The binder covered a patch where a loop lay beside a helix on the target, an ATPase AAA-type core domain-containing protein from a viral metagenome. The loop mixed hydrophobic and charged side chains, while the helix presented an asparagine, a lysine and aromatic rings.

Target sequence: MICASSDIAIAISSWQQYLTSEDYAYLIQFIENIKNDISNDRMIILAGPSGTGKSTIVEHISSYLGDELCGNCPMSGELIYDETIKKLGIFQGIDEISRSKKNNQAIINFIKYKQSFIAQTNHIERVNANLLQYSKVIMMTHVF

Starting design, a 63-residue minibinder: SLSAEQIEQIIERVREIIRASGGRPSKAQRKELKRLFNLFNRAANAADGIDGTISADDLAFFN

Here is the predicted structure of the unmutated complex.
Amino acid sequence: MICASSDIAIAISSWQQYLTSEDYAYLIQFIENIKNDISNDRMIILAGPSGTGKSTIVEHISSYLGDELCGNCPMSGELIYDETIKKLGIFQGIDEISRSKKNNQAIINFIKYKQSFIAQTNHIERVNANLLQYSKVIMMTHVF
Amino acid sequence: SLSAEQIEQIIERVREIIRASGGRPSKAQRKELKRLFNLFNRAANAADGIDGTISADDLAFFN
């Protein structure tokens, strides 16, 4: 089922109720860059406990951009042989990937070569510090 | 080491394979994607002086 564009615009506008002004503006610019084929210099990490709306934001973004622009990244193993090189790569979980120095360097390399990513984690403390230097962390504290 | 433009060509080839498969790469396409991602990371690491070697087989991609 395809959501109407006005429905998704309302859903994205509602993020303002739950995100800081800075985080909202960054996330809006991030997804508009992807739609306009403009690179992002940092990936997005949505961090927070289960049930705080991380998956909902990713679903809204996927609906807005469309599945031709979005691909799912693997949550473990070797990075990227599915749809991860679409304009936005989505990590539904990054904890296992982030344990590997090789995988972290691969993500950093892709960011440097204009790949956009968004990731979710319940455990921001488990994300590699080098990868965090290439990340905008959005702390999710509110239940959507 | 490879130029930024050459490294970008590797990623463009990856995107072409994904687009041609309709986002559902075959077994052969997945093998090629894995080879290209490994090439990209070796090339990007070498370009940054981190740790990477570009082989003669790697250079054949550009012929």

All structures and outcomes here were computed rather than measured, with each verdict on binding resting on a model's assessment of the interface. The binder met the target through its first and second helices, and the starting design served as the initial running best.

The first variant was Gly23→Gln + Phe40→Asp. Gly23, in a binder loop, had no lasting contact, while Phe40 on the second helix rested against the target's Asn109, Phe110 and Tyr113. Predicted binding was weaker. The complex could not be modelled reliably, but a carboxylate would probably be a poor substitute for a ring among aromatic neighbours.

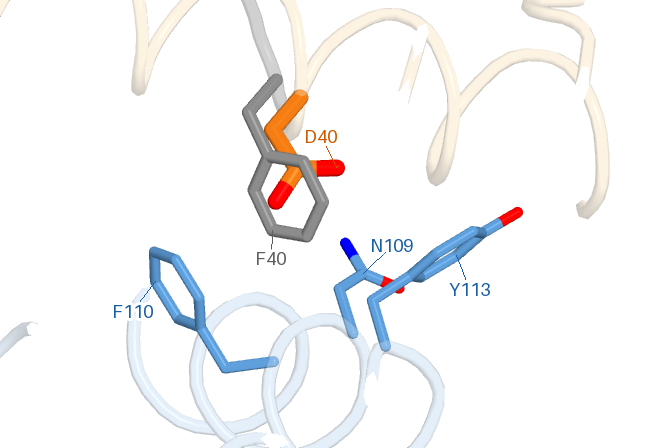
Phe40→Asp is overlaid on the earlier design's pose, with the old side chain gray, the new one orange, and target residues Asn109, Phe110 and Tyr113 blue. The close-ups each come from a single predicted structure, whose polar contacts are dashed; some don't hold up in repeat predictions, and the text doesn't count them.

Gly23→Ala + Pro25→Leu altered the binder loop, where only Pro25 of the pair grazed the target, at Tyr81. This variant was expected to be a weaker binder. Its placement was uncertain, and the sparse original contacts explained little. Glycine and proline often shape turns, so the loop's geometry may have suffered.

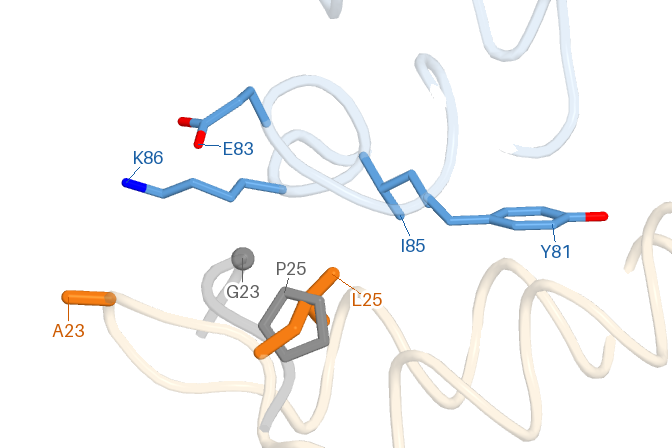
Pro25→Leu and Gly23→Ala are shown with target residues Tyr81, Glu83, Ile85 and Lys86.

Lys34→Tyr + Asn38→Ser + Asp48→Thr ran along the second helix. Lys34 and Asp48 had formed salt bridges with the target's Glu78 and Lys112, respectively, and Asn38 had brushed Glu78. Predicted binding was reduced. No dependable arrangement emerged, and the loss of charge pairing was a plausible cause.

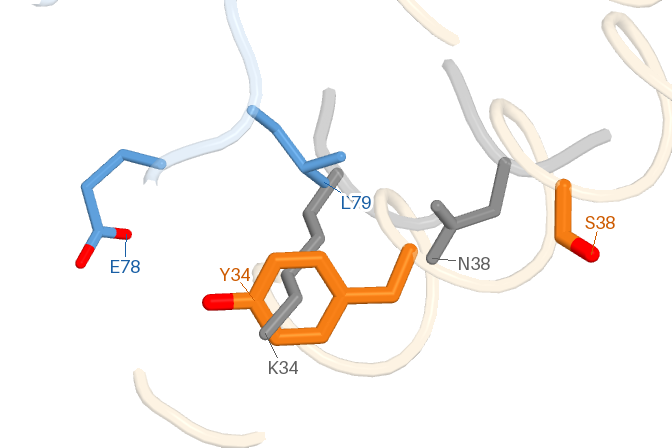
Lys34→Tyr and Asn38→Ser appear beside the target's Glu78 and Leu79.

In Glu8→Ile + Ala44→Tyr, the old glutamate on the first helix had lightly touched the target's Tyr113 and Lys114, and the alanine on the second had sat against its Asn109. Predicted binding was much weaker. The new contacts could not be established, though tyrosine may have been too large for a space occupied by a methyl group.

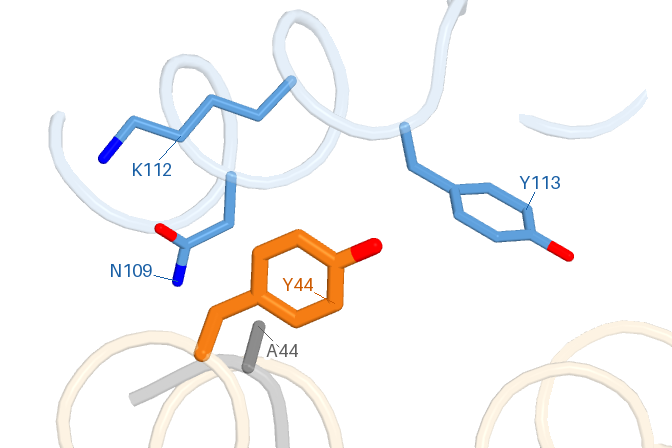
Ala44→Tyr is drawn with the target's Asn109, Lys112 and Tyr113.

Ala44→Ile + Asn45→Glu changed neighbours that both met the target's Asn109, the alanine by packing and the asparagine by a hydrogen bond. The result was expected to be a far weaker binder, and its position on the target was unresolved. Crowding at binder position 44, a disturbed hydrogen bond, or both could have been responsible.

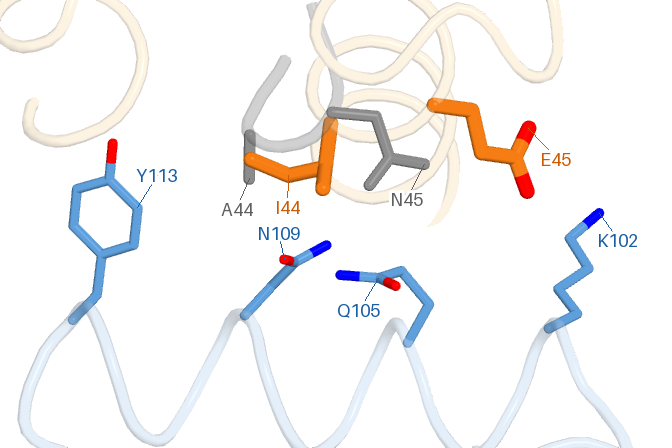
Ala44→Ile and Asn45→Glu are shown near target residues Lys102, Gln105, Asn109 and Tyr113.

Ala4→Leu + Arg15→Tyr fell on the first helix. Ala4 had skimmed the target's Tyr113, while Arg15 had lain against its Ile85 and hydrogen-bonded to that residue's backbone. The pair reduced predicted binding. Without a trustworthy structure, the cost could not be assigned to either change.

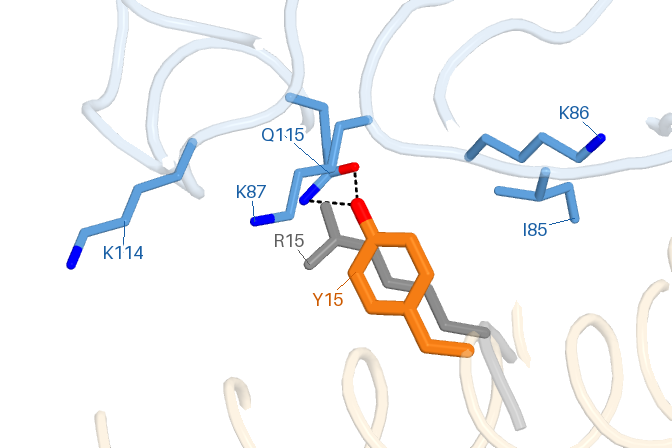
Arg15→Tyr appears with target residues Ile85, Lys86, Lys87, Lys114 and Gln115.

Phe37→Met + Phe40→Met exchanged rings on the second helix for flexible chains. Phe37 had contacted the target's Ile80, Tyr81, Ile85 and Phe110, and Phe40 its Asn109, Phe110 and Tyr113. Predicted binding came out weaker, with no reliable docking. Since methionine is also hydrophobic, the shape or rigidity of at least one ring probably mattered.

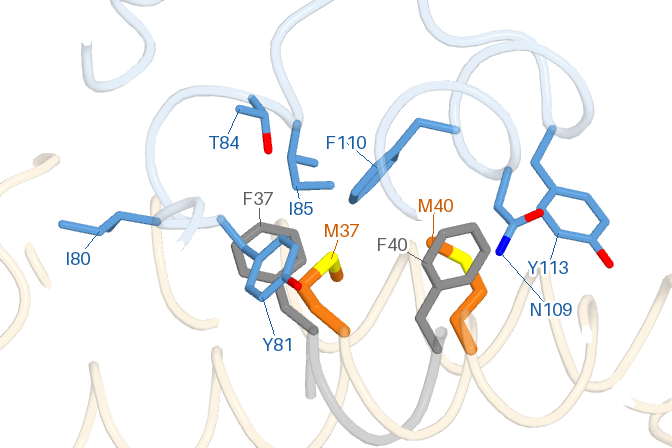
Phe37→Met and Phe40→Met are drawn among target residues including Ile80, Tyr81, Ile85, Phe110 and Tyr113.

Arg30→Trp + Asp48→Asn replaced a second-helix arginine that just reached the target's Tyr81 and the aspartate paired with its Lys112. A weaker binder was expected. The interface remained uncertain, but asparagine keeps roughly the shape of aspartate without its charge, so the salt bridge was again a suspect, alongside the bulky tryptophan.

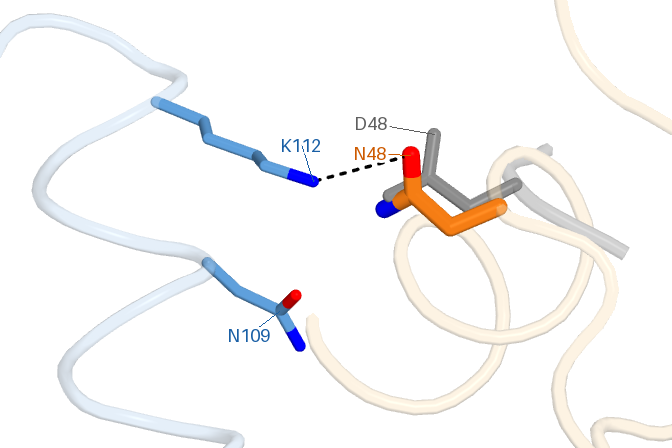
Asp48→Asn is shown beside the target's Asn109 and Lys112.

Ile7→Leu + Arg15→Met involved a first-helix isoleucine that leaned on the target's Tyr113 and the arginine that held its Ile85. Predicted binding was reduced. No credible complex was available to separate the effect of altered branching from that of removing the arginine.

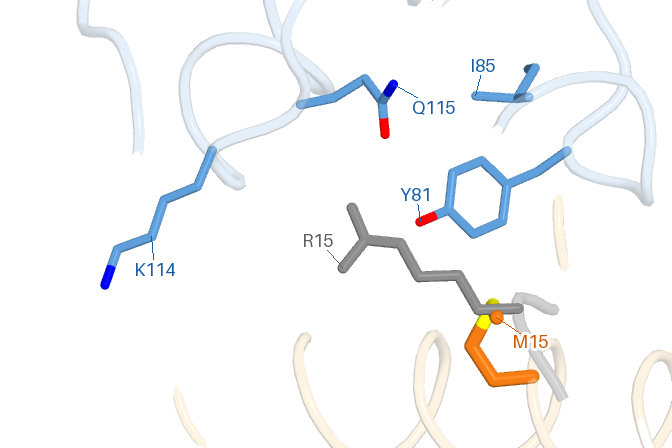
Arg15→Met is drawn with target residues Tyr81, Ile85, Lys114 and Gln115.

Arg15→Met + Thr53→Asp combined the same arginine change with one at a loop position that had no regular target partner. Predicted binding was essentially unchanged, and the running best stayed. Met15 only grazed the target's Ile85, and the binder's Val14 lost its packing there. The backbone hydrogen bond thus seemed dispensable, casting suspicion on Leu7 in the previous variant, unless Asp53 had compensated.

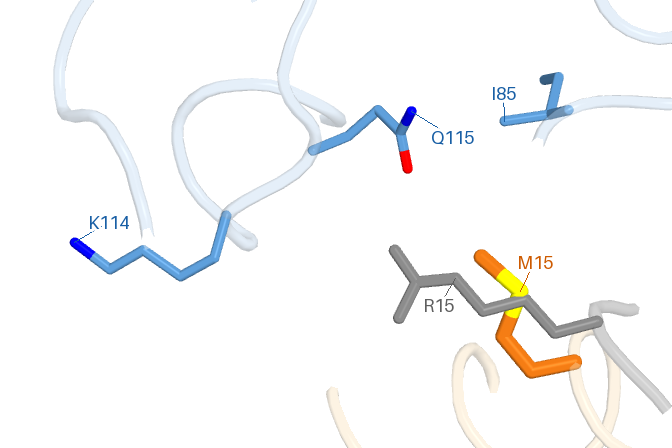
Arg15→Met appears next to the target's Ile85, Lys114 and Gln115.

Next came Ile7→Phe + Asn41→Gln + Asp48→Gln. Ile7 and Asp48 had engaged the target's Tyr113 and Lys112, while Asn41 on the second helix had packed against its Ala106 and hydrogen-bonded to its Asn109. Predicted binding was sharply reduced, and the binder could not be placed with confidence. Each side chain grew, which may have spoiled a close fit along the target helix, and the charge at position 48 was also gone.

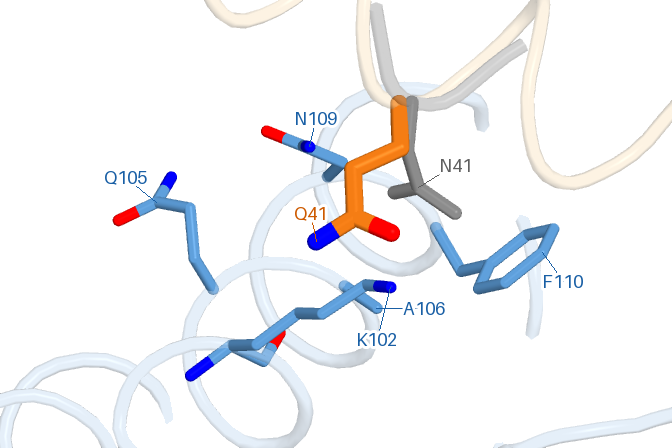
Asn41→Gln is overlaid on the earlier design's pose with target residues Gln105, Ala106, Asn109 and Phe110.

Ala4→Pro + Ile18→Val changed opposite ends of the first helix, where Ala4 had brushed the target's Tyr113 and Ile18 had rested on its Ile85. Predicted binding was stronger, and this variant became the running best. Pro4 still only brushed Tyr113, and Val18 lightly touched the target's Ile85 and Lys86. Elsewhere, the binder's Glu8 gained packing on Tyr113, and its Lys34 lost the salt bridge to the target's Glu78. The helix may have settled differently, but these contacts did not clearly explain the gain.

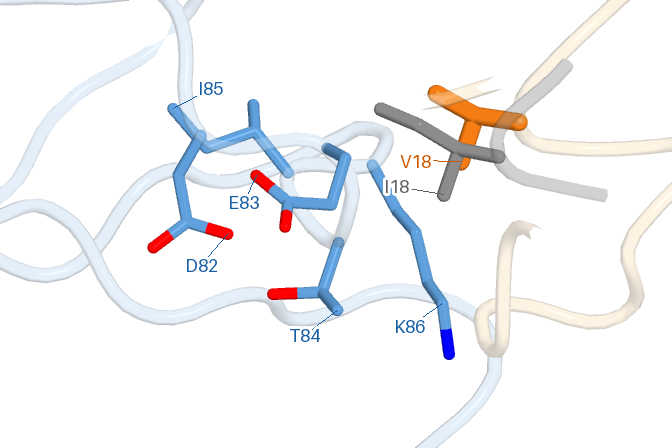
Ile18→Val is shown along the target stretch from Asp82 to Lys86.

Leu33→Ser + Phe40→Tyr was made on that design. Leu33, on the second helix, now lacked a stable contact, while Phe40 still met the target's Asn109, Phe110 and Tyr113. Predicted binding was far weaker. Although no firm structure resulted, the added hydroxyl may have fitted badly in a snug site.

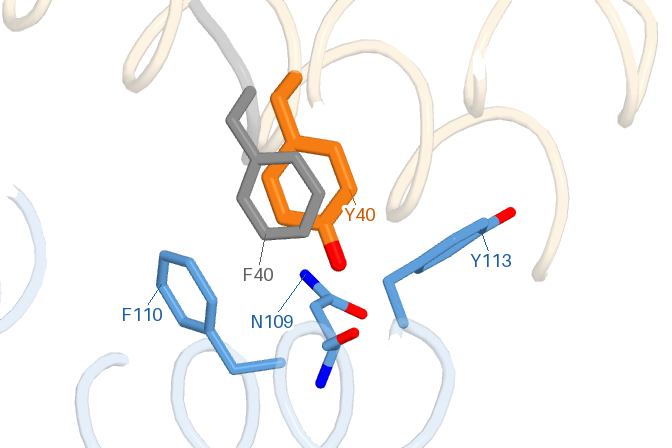
Phe40→Tyr is drawn with the target's Asn109, Phe110 and Tyr113.

Leu33→Lys + Phe40→Leu replaced the same unengaged leucine and the same ring against the target helix. It was expected to be a much weaker binder, and its contacts were undetermined. Leucine lacks phenylalanine's broad, flat face. Every replacement of Phe40 had accompanied a decline, suggesting a need for that particular ring, though none was tested alone.

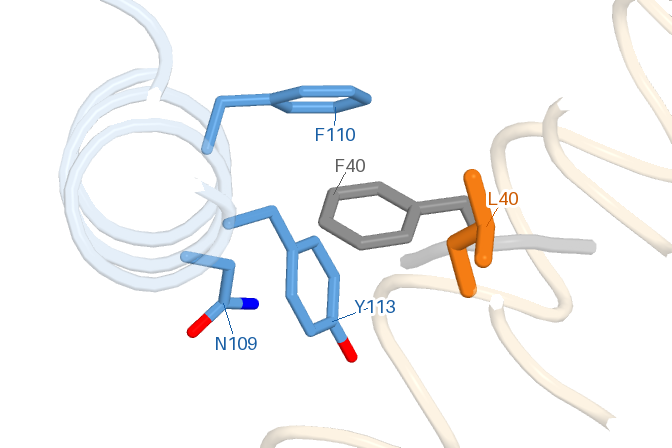
Phe40→Leu appears among target residues Asn109, Phe110 and Tyr113.

Leu33→Asn + Lys34→Ile changed that leucine together with its neighbour, which in the running best lay against the target's Ile80. Predicted binding improved, and both changes were carried forward. Neither new residue kept a consistent hold on the target, so the contacts left the gain unexplained. The tolerance of a polar residue at position 33 did point further toward Phe40 as the source of the preceding two declines.

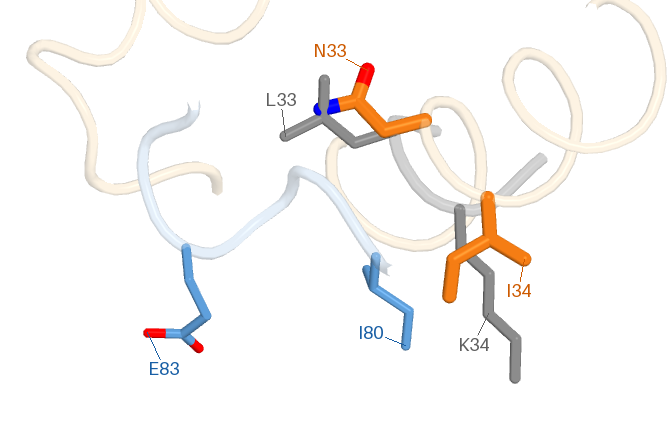
Lys34→Ile and Leu33→Asn are shown with the target's Ile80 and Glu83.

Arg15→Val + Phe37→Val shortened a side chain on each helix. By then Arg15 hydrogen-bonded to the target's Gln115 and the backbone of its Tyr113, and Phe37 contacted its Ile80, Tyr81 and Phe110. Predicted binding was weaker than for the running best. Val15 made no lasting contact, Val37 kept Tyr81 and Phe110 but lost Ile80, and the binder's Val14 came away from Tyr81. The valines probably lacked the necessary reach.

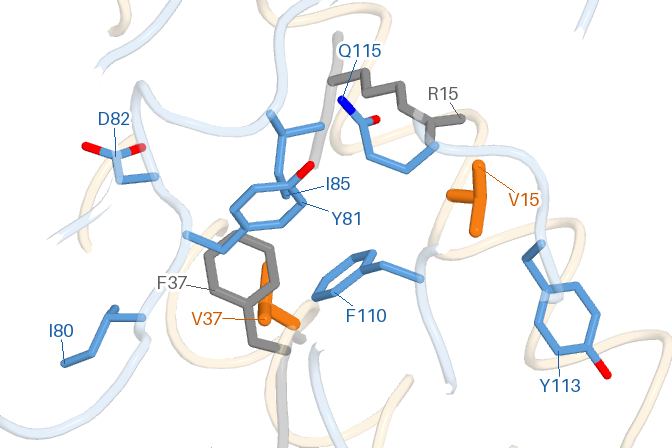
Phe37→Val and Arg15→Val appear with target residues including Ile80, Tyr81, Phe110, Tyr113 and Gln115.

In Ile11→Pro + Val14→Met + Ile34→Lys, the first-helix residues Ile11 and Val14 had touched the target's Phe110 and Tyr81, respectively, while Ile34 had no steady partner. The variant was expected to be a stronger binder and became the running best. Pro11 stayed on Phe110, Met14 met the target's Ile85, and the restored Lys34 lay against its Ile80. The binder's Glu8, Arg15 and Ala44 gained packing on the target's Lys114, Lys86 and Tyr113, respectively, while its Phe37 left Tyr81. Proline tends to bend or break helices and, with the longer methionine, may have reseated the first helix, but no single change could be credited.

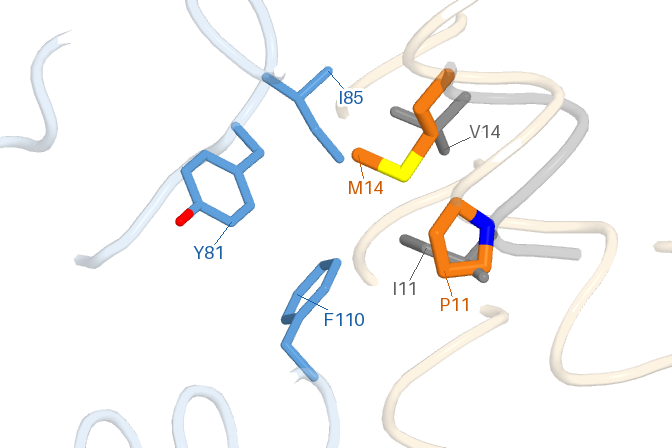
Val14→Met and Ile11→Pro are drawn with the target's Tyr81, Ile85 and Phe110.

That variant was the best overall, with a confidently modelled interface and far stronger predicted binding than the start. It carried Ala4→Pro + Ile11→Pro + Val14→Met + Ile18→Val + Leu33→Asn.

Final sequence: SLSPEQIEQIPERMREIVRASGGRPSKAQRKENKRLFNLFNRAANAADGIDGTISADDLAFFN

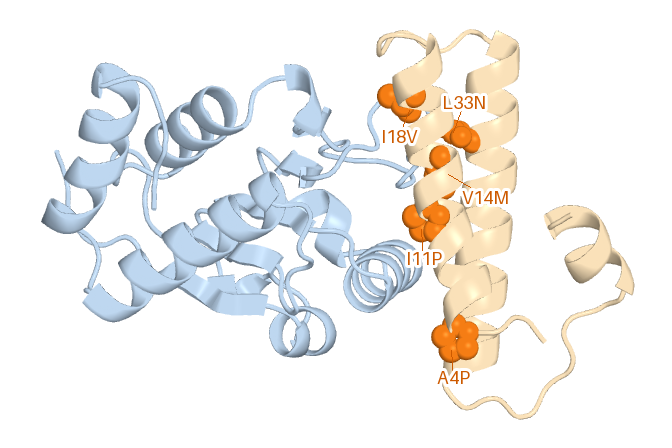
The whole final complex shows the target in pale blue, the binder in pale orange, and side chains that differ from the start as orange spheres.

The predictions favored a binder anchored by phenylalanines at positions 37 and 40, the former against the target's Leu79, Ile80, Ala106 and Phe110, the latter against its Asn109, Phe110 and Tyr113. They also favored surrounding the target's Asn109 with hydrogen-bonding asparagines at binder positions 41 and 45 and a small alanine at 44, with an aspartate at 48 facing the target's Lys112.

On the first helix, the preferred combination set nonpolar Ile7, Pro11, Met14 and Val18 against the target's Tyr113, Phe110, Ile85 and Lys86, respectively. The binder's Glu8 and Arg30 added salt bridges to the target's Lys114 and Glu83. Binder positions 15, 33 and 34 appeared to allow some variety. Because changes always came in groups, the cautions remained inferences, but the predictions argued against replacing either anchoring phenylalanine, enlarging Ala44 or its asparagine neighbours, neutralizing Asp48, or disturbing the loop's Gly23 and Pro25.